The surface this nanobody covers is a patch of beta strands and connecting loops on a Rieske domain-containing protein from Sphingomonadaceae, with a short helix at one side. It offers a mix of hydrophobic side chains, charged groups and exposed backbone. The starting binder meets it mainly with CDR3, helped by CDR2 and the framework.

Target sequence: MKNEDRIEVAKLAELAAGESRAFCVRRQPILVCNSGGKIYAVANECSHAFQALEAGRIGAGWIACPAHGTRFDLATGEPLNPPAVENIATFPVEIENGRIFVDVSSIA

Starting nanobody: EVQLVESGGGLVQPGGSLRLSCAASGFTRPIEDMAWFRQAPGKEREFVAESDRDGDTFYGASVVGRFTMSRDDSKNTVYLQMNSLRAEDTAVYYCAAITRLSPRAIDVYWGQGTLVTVSS

The two are predicted to dock like this:
């Protein structure tokens, strides 16, 4: 992960299971999620309604869009049910010294 | 079953020392980092120390110079030697193990915690 593409987004101790943290980098809304102890980073925007996902419920490996209830797989970004049919973006993550970093190199 | 079990907590006088242990078992993936966190009454859980897979150690500013972390990979155990203890070190101390599922997914395991009380 390049230094300039490595963005600190949260402290691990502040992101409990079932919680998420929203931020915006290079005009990309990003959501960091804790699903049962597993840390993921995804686009903070439902692919169907372009609704922010940050208010959505986090379950085992998924987050539900608050608008129409599409669940997205946090590891792959794949919609698990209608109405969304397109994946949301996912981003590499690292944890260092209790801090969560996201690799944003895929964002121009 | 993955388990992290902390031990070694107790009551100690200011200026005293304690050694905490965290034994890891049931892991099927290599543990990249082992870490200690603590949570004092009424406060948020905070980072204390980390040992990465290269054996390098890192410390929070409030404990640097007083606490030493070490790792015994043959026993999947980490230790936290706490010297020159102060009342503000009173907290439940938690062990954490950080494993990687994929480049886009990290799995974090927590122990149950061990209580350290520093009081005269």
């Amino acid at each position: 992960m390049k230094n300039e593409d490595r963005i600190e987004v949260a402290k691990l101790a502040e992101l409990a299971a079932g919680e998420s943290r929203a931020f915006c980098v290079r005009r990309q809304p990003i959501l960091v999620c804790n699903s049962g102890g597993k840390i993921y980073a995804v686009a903070n925007e439902c692919s169907h309604a372009f609704q922010a996902l940050e208010a959505g419920r986090i379950g085992a490996g998924w987050i539900a869009c608050p608008a129409h209830g599409t669940r997205f797989d946090l590891a792959t970004g794949e919609p698990l049910n209608p109405p969304a049919v397109e994946n949301i973006a996912t981003f590499p993550v690292e944890i260092e010294n209790g801090r969560i970093f996201v690799d944003v190199s895929s964002i121009a | 079953e993955v388990q992290l079990v902390e031990s070694g907590g107790g009551l100690v006088q200011p200026g005293g020392s304690l050694r905490l242990s965290c034994a890891a078992s049931g892991f099927t993936r290599p543990i990249e980092d082992m870490a200690w966190f603590r949570q004092a009454p009424g406060k948020e859980r905070e980072f204390v120390a980390e040992s990465d897979r290269d054996g390098d150690t890192f410390y929070g500013a409030s404990v640097v110079g007083r606490f030493t972390m070490s790792r015994d990979d043959s026993k999947n155990t980490v230790y936290l030697q706490m010297n020159s203890l102060r009342a503000e070190d009173t907290a439940v101390y938690y062990c954490a193990a950080i494993t990687r599922l994929s480049p886009r997914a990290i799995d974090v395991y927590w122990g149950q915690g061990t209580l350290v009380t520093v009081s005269s």

Every structure and binding outcome here comes from computer prediction, not measurement. Numbering runs sequentially along each chain rather than following an antibody scheme, and mutations are always in the binder. Each trial builds on the running best, initially the starting design.

Trial 1 combines A105R and D107G in CDR3, where Ala105 rests against the target's Tyr40 and Asp107 forms a salt bridge with its Lys38. Next to the running best, the variant is predicted to bind far worse. No reliable pose emerges. Arginine may be too bulky here, or glycine may loosen the loop, but the two effects cannot be separated.

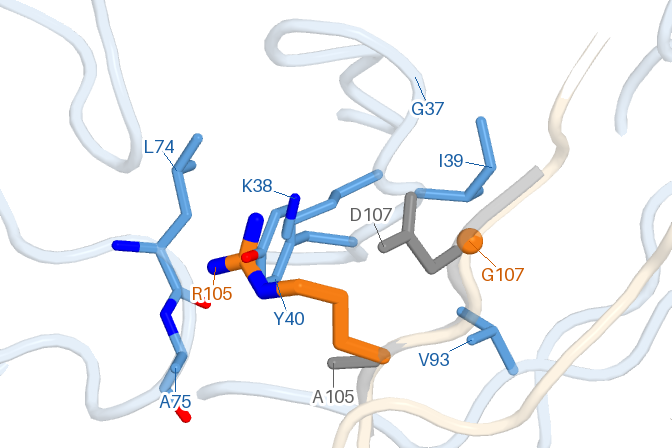
A105R and D107G laid onto the earlier pose near target Lys38 and Tyr40, with old side chains gray, new ones orange and target residues blue. Each close-up shows one of several predicted models, with close polar atoms joined by dashes; the discussion ignores those that don't recur across predictions.

Trial 2 makes D33M and D107M. Asp33 in CDR1 only grazes the target's Ile95, while Asp107 pairs with its Lys38. According to the prediction, this variant binds better, so both mutations carry forward. Met33 packs against target Ile95, Met107 lies along Gly37 and Lys38, and the binder's Glu50 adds packing on target Asn97. The salt bridge is evidently dispensable, perhaps because nonpolar contact compensates, though neither methionine can claim the gain alone.

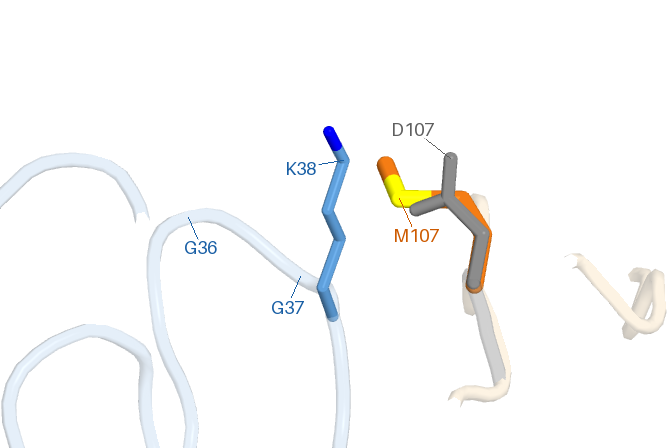
D107M beside target Gly36, Gly37 and Lys38.

Trial 3 pairs F58Y with I106E. Phe58 in CDR2 leans on the target's Asn97. Ile106 in CDR3 makes a backbone hydrogen bond with target Ile39 and packs against Val93, Glu94 and Ile95. Within the binder, these changes decrease predicted affinity. Tyr58 keeps its contact. Glu106 keeps the backbone bond and adds a hydrogen bond to the target's Ile95 backbone, but stops packing on Val93 and Ile95. A charge among those hydrophobic residues is the likelier problem.

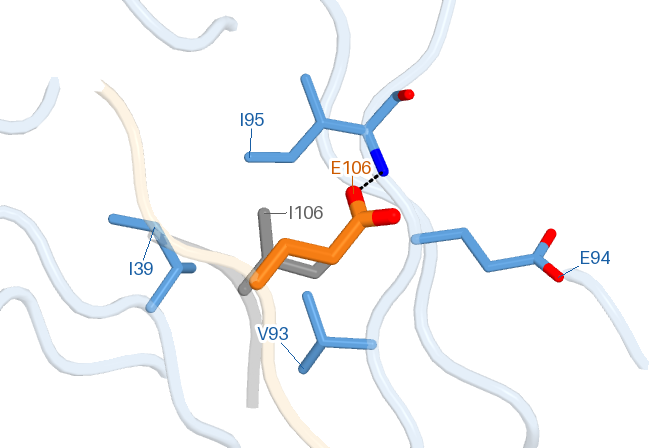
I106E with target Ile39, Val93, Glu94 and Ile95.

Trial 4 is L101R, at a CDR3 leucine that lies against the target's Lys38. Compared with the running best, the variant is expected to bind far worse. The model cannot place it with confidence. A plausible cause is repulsion between the new arginine and that lysine.

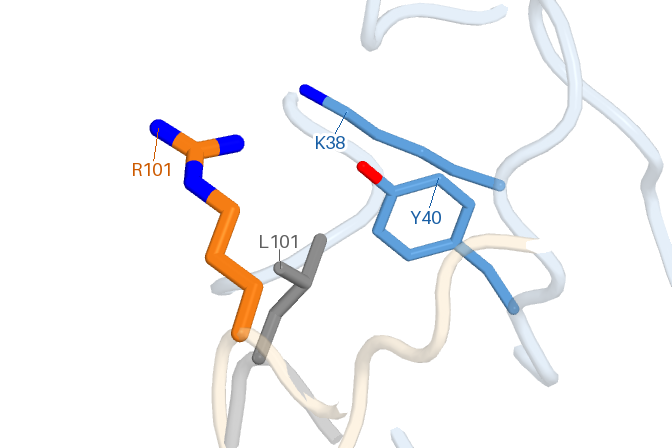
L101R near target Lys38 and Tyr40.

Trial 5 makes E50R and R104K. Glu50 in CDR2 touches the target's Asn97 and hydrogen bonds to its backbone. Arg104 in CDR3 hydrogen bonds to target Thr90 and packs on Phe91 and Pro92. The prediction has this variant binding far worse than the running best, and its pose is uncertain. Arginine cannot accept a hydrogen bond as glutamate does, and lysine lacks arginine's flat end for packing, so either mutation could be responsible.

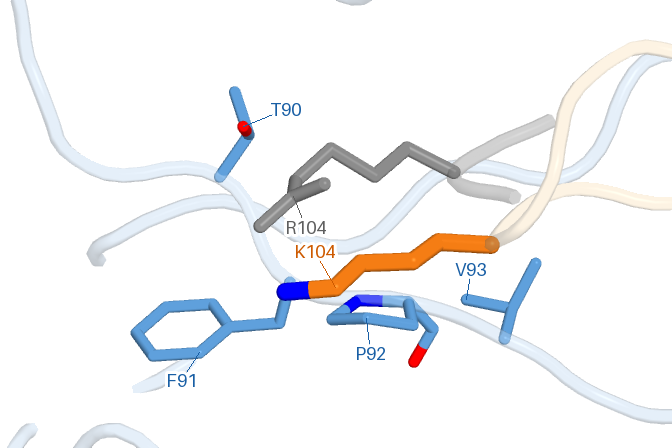
R104K laid onto the earlier pose, with target Thr90, Phe91, Pro92 and Val93.

Trial 6 brings together L101E, R104Y and I106V. Leu101 touches the target's Lys38, Arg104 its Thr90 to Pro92 stretch, and Ile106 its Ile39 backbone and Val93 to Ile95. These changes increase the binder's predicted affinity, and all three join the running best. Glu101 forms a salt bridge with target Lys38, Tyr104 lies across Thr90, Phe91 and Pro92, and Val106 retains the backbone bond and the packing on Val93 and Ile95. Charge pairing and a broad aromatic face both plausibly help, but the credit belongs to the set.

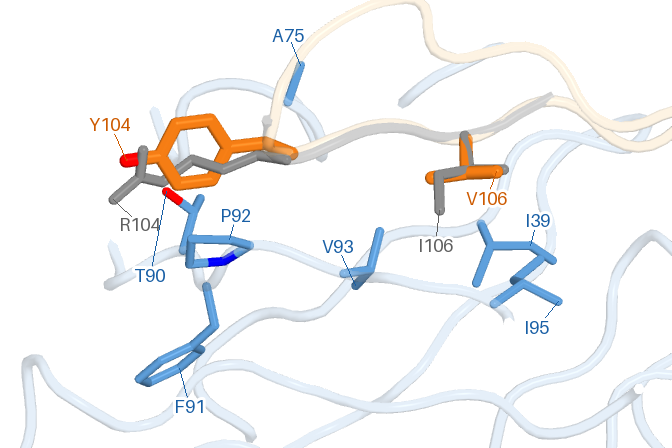
R104Y and I106V with target Ile39, Thr90 to Val93, and Ile95.

Trial 7 tests F58A, Y104D and V106T. Phe58 contacts the target's Asn97, Tyr104 covers its Thr90 to Pro92, and Val106 sits against its Val93 and Ile95. Next to the running best, modelled binding is far worse. No dependable complex results. All three mutations remove nonpolar surface, and the two in CDR3 put polar groups against hydrophobic target residues, which probably costs packing.

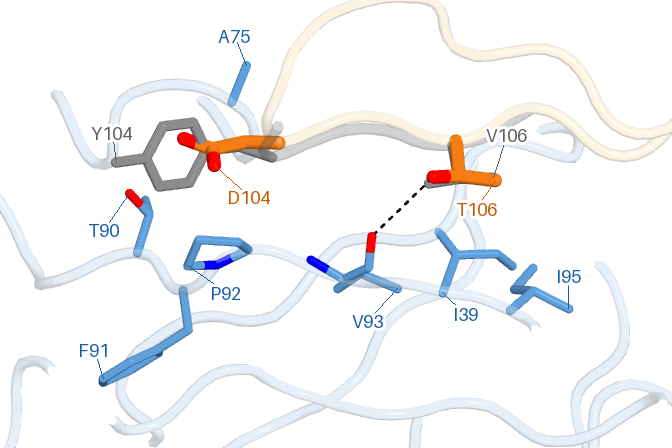
V106T and Y104D with target Ile39, Thr90 to Val93, and Ile95.

Trial 8 is F58S, replacing the ring that leans on the target's Asn97. According to the prediction, the variant binds better than the running best, and Ser58 is kept. The serine hydrogen bonds to that asparagine. Because this mutation stands alone, the gain is its own, and the likely explanation is that an amide is better served by a small polar partner than by an aromatic ring.

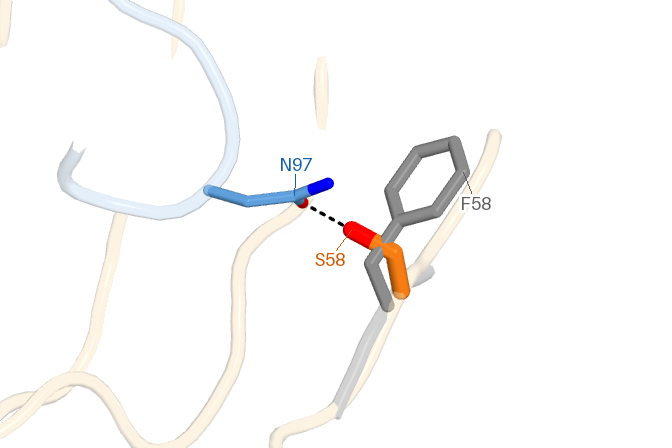
F58S beside target Asn97.

Trial 9 combines I98K, Y104H and V108K in CDR3. Ile98 packs on the target's Ile95 and Tyr104 on its Thr90 to Pro92. Val108 touches target Leu12 and shares a backbone hydrogen bond with Gly37. Together, the changes sharply decrease computed affinity. There is no trustworthy pose to inspect. Two lysines now occupy positions that faced hydrophobic side chains, a reasonable suspect, although the smaller, more polar histidine may contribute.

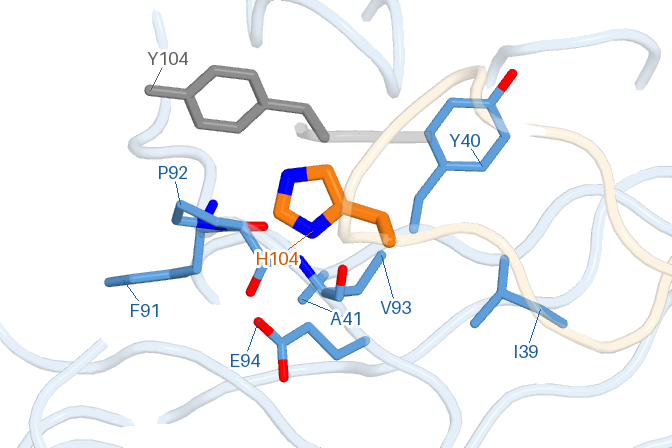
Y104H laid onto the earlier pose, with target Ile39 to Ala41 and Phe91 to Glu94.

Trial 10 is Y104F, removing the hydroxyl from the ring that covers the target's Thr90, Phe91 and Pro92. Beside the running best, the variant is predicted to bind about equally well, and tyrosine stays. Phenylalanine touches the same three residues, suggesting that the ring does the work and the hydroxyl adds little.

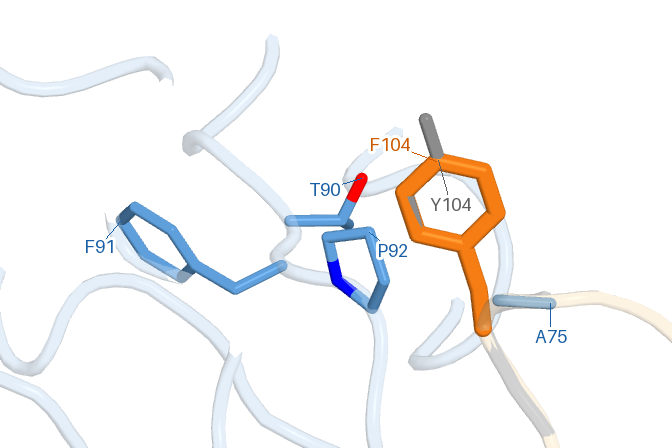
Y104F with target Ala75, Thr90, Phe91 and Pro92.

Trial 11 pairs Y104T, at that same ring, with V108T, at the valine contacting the target's Leu12 and Gly37. The prediction puts binding below that of the running best. Thr104 hydrogen bonds to the target's Ala75 backbone but packs only on Phe91. Thr108 keeps valine's contacts and adds a hydrogen bond to the Gly37 backbone, while the binder's Glu101 loses its salt bridge. The new hydrogen bonds apparently do not repay these losses.

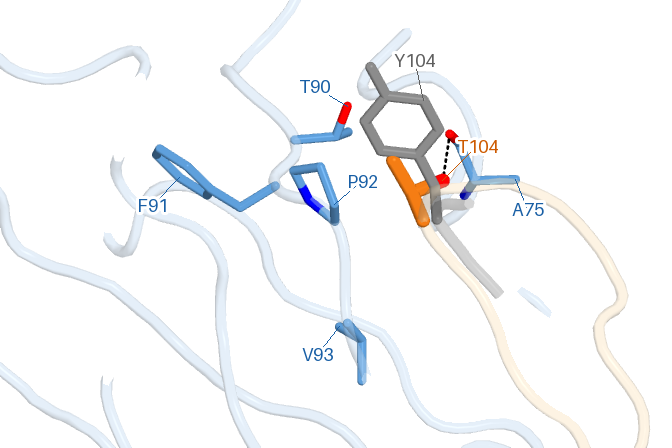
Y104T with target Ala75 and Thr90 to Val93.

Trial 12 is R100W, at a CDR3 arginine that hydrogen bonds to the backbone of the target's Val93. Within the binder, this change greatly decreases expected affinity. The tryptophan makes no consistent contact with the target. Arginine's long, flexible side chain presumably delivers a hydrogen bond donor to a spot the rigid indole cannot reach.

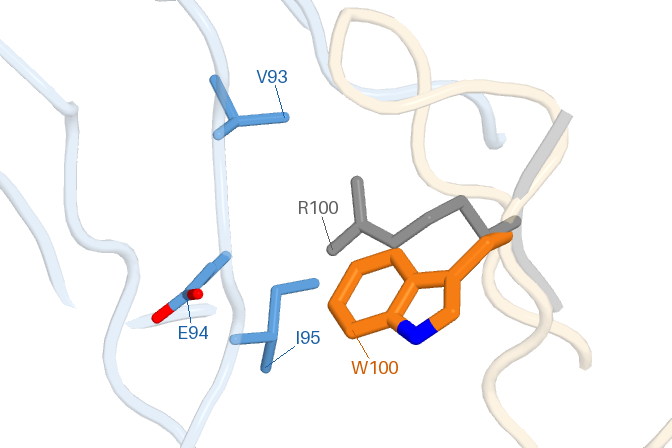
R100W near target Val93, Glu94 and Ile95.

Trial 13 makes E101Y, P103M and Y104L. Glu101 pairs with the target's Lys38, Pro103 has a backbone hydrogen bond with its Val93, and Tyr104 spans its Thr90 to Pro92. Relative to the running best, predicted binding is far worse. Tyr101 hydrogen bonds to target Lys38 and packs on Tyr40, but cannot form a salt bridge. Met103 just brushes target Pro92, and Leu104 takes over the Val93 backbone bond while packing only on Pro92. The loop tip seems to shift and cover less surface.

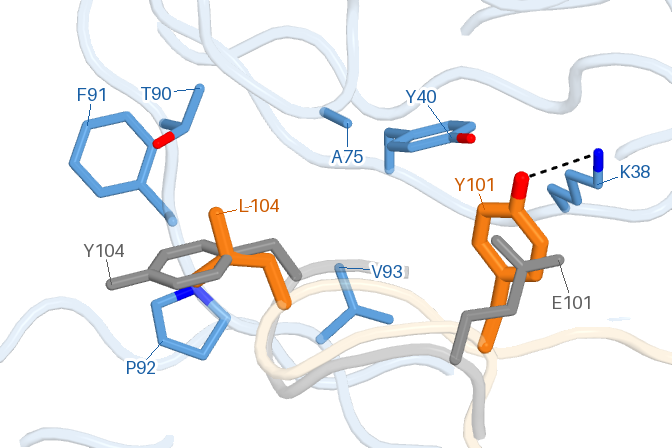
Y104L and E101Y with target Lys38, Tyr40, Ala75 and Thr90 to Val93.

Trial 14 is V106S. Val106 bonds to the backbone of the target's Ile39 and nestles against its Val93 and Ile95. According to the prediction, the variant binds far worse than the running best. Serine keeps the backbone bond and still touches target Ile95, but loses Val93, and the binder's Glu101 salt bridge disappears too. Backbone pairing alone therefore seems insufficient, and this position probably needs hydrophobic bulk to seat the loop.

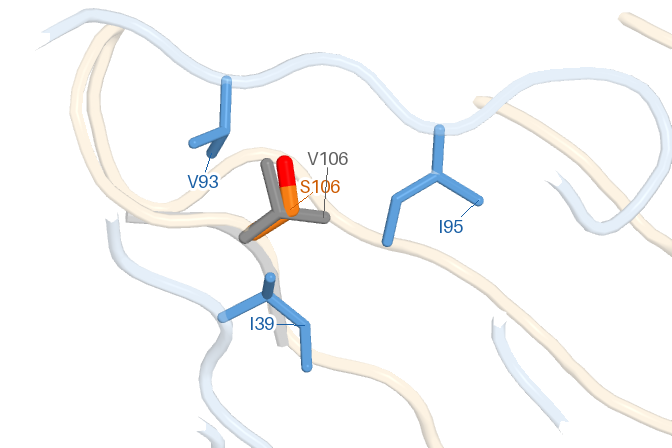
V106S with target Ile39, Val93 and Ile95.

Trial 15 is A105P, at the alanine resting on the target's Tyr40. The change lowers the binder's modelled affinity by a large margin. Proline touches both Tyr40 and Val93 on the target, yet the binder's Pro103 loses its backbone hydrogen bond, and Tyr104 comes off target Thr90 and Phe91. Proline's constrained backbone likely bends the loop, gaining a local contact at its neighbours' expense.

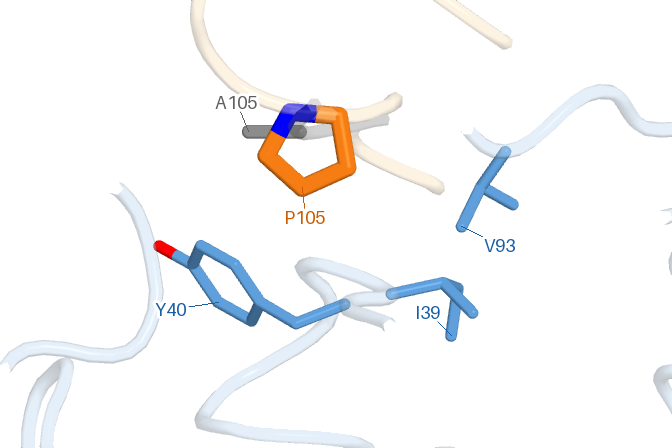
A105P with target Ile39, Tyr40 and Val93.

Trial 16 combines M33F, E50T and E101K. Met33 by now only skims the target's Ile95. Glu50 hydrogen bonds to the target's Asn97 backbone, despite sitting near the like-charged Glu96, and Glu101 pairs with target Lys38. Next to the running best, the variant is computed to bind far worse. It has no convincing pose. Lysine facing lysine would echo the L101R result, though the shorter threonine or bulkier phenylalanine could also matter.

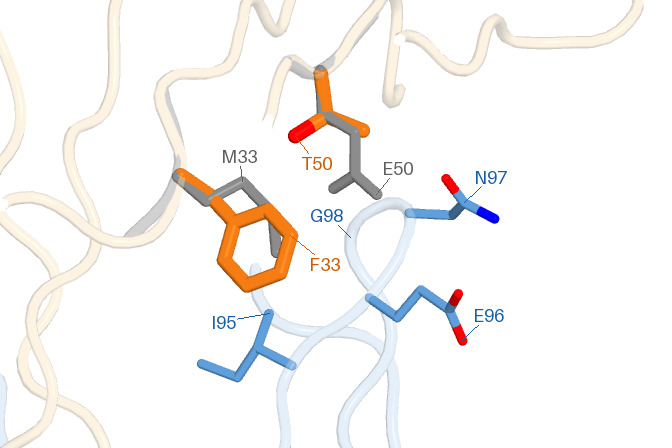
E50T and M33F laid onto the earlier pose, with target Ile95 to Gly98.

Trial 17 is M107Y, at the methionine lying along the target's Gly37 and Lys38. By the prediction, it binds far worse than the running best. With no reliable pose, contacts cannot explain the drop. One possibility is that a rigid ring does not fit where aspartate and methionine both do.

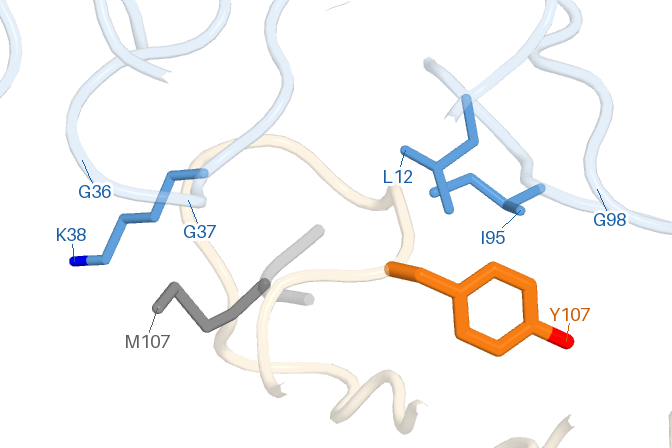
M107Y laid onto the earlier pose, with target Leu12, Gly36 to Lys38, Ile95 and Gly98.

The overall best is the trial 8 design, carrying D33M, F58S, L101E, R104Y, I106V and D107M. It is predicted to bind far better than the start, and its interface is modelled with confidence.

Final nanobody: EVQLVESGGGLVQPGGSLRLSCAASGFTRPIEMMAWFRQAPGKEREFVAESDRDGDTSYGASVVGRFTMSRDDSKNTVYLQMNSLRAEDTAVYYCAAITRESPYAVMVYWGQGTLVTVSS

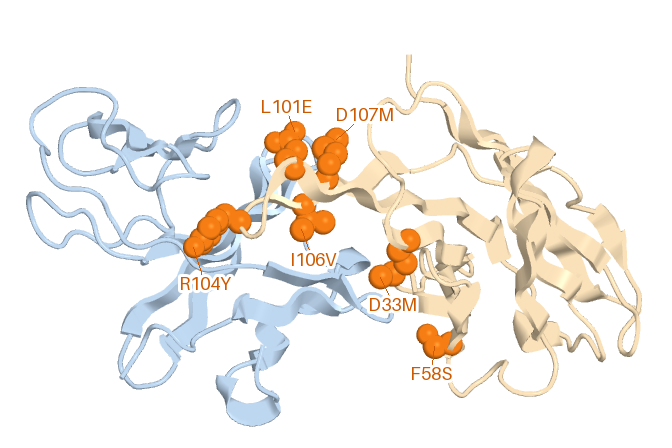
The whole final complex, with the target pale blue, the binder pale orange and side chains that differ from the start as orange spheres.

What the predictions favor against this target is a CDR3 that hydrogen bonds to the target backbone at Gly37, Ile39 and Val93 while covering the hydrophobic surface nearby. In the binder, that means arginine at 100 to reach the target's Val93 backbone, a branched hydrophobic residue at 106 against its Val93 and Ile95, and tyrosine or phenylalanine at 104 over its Thr90 to Pro92. Alanine suits binder position 105, and glutamate at 101 and methionine at 107 suit the target's Lys38, although both arrived with other mutations. The target's Asn97 favors a small hydrogen bonding partner at binder position 58. The binder's Glu50, Ile98, Pro103 and Val108 look worth keeping, but were never changed alone.

The predictions argue against positive charge at binder position 101, polar side chains at 106, tryptophan at 100, proline at 105 and tyrosine at 107. More tentatively, they discourage shrinking the ring at 104 or trading hydrophobic packing for extra hydrogen bonds.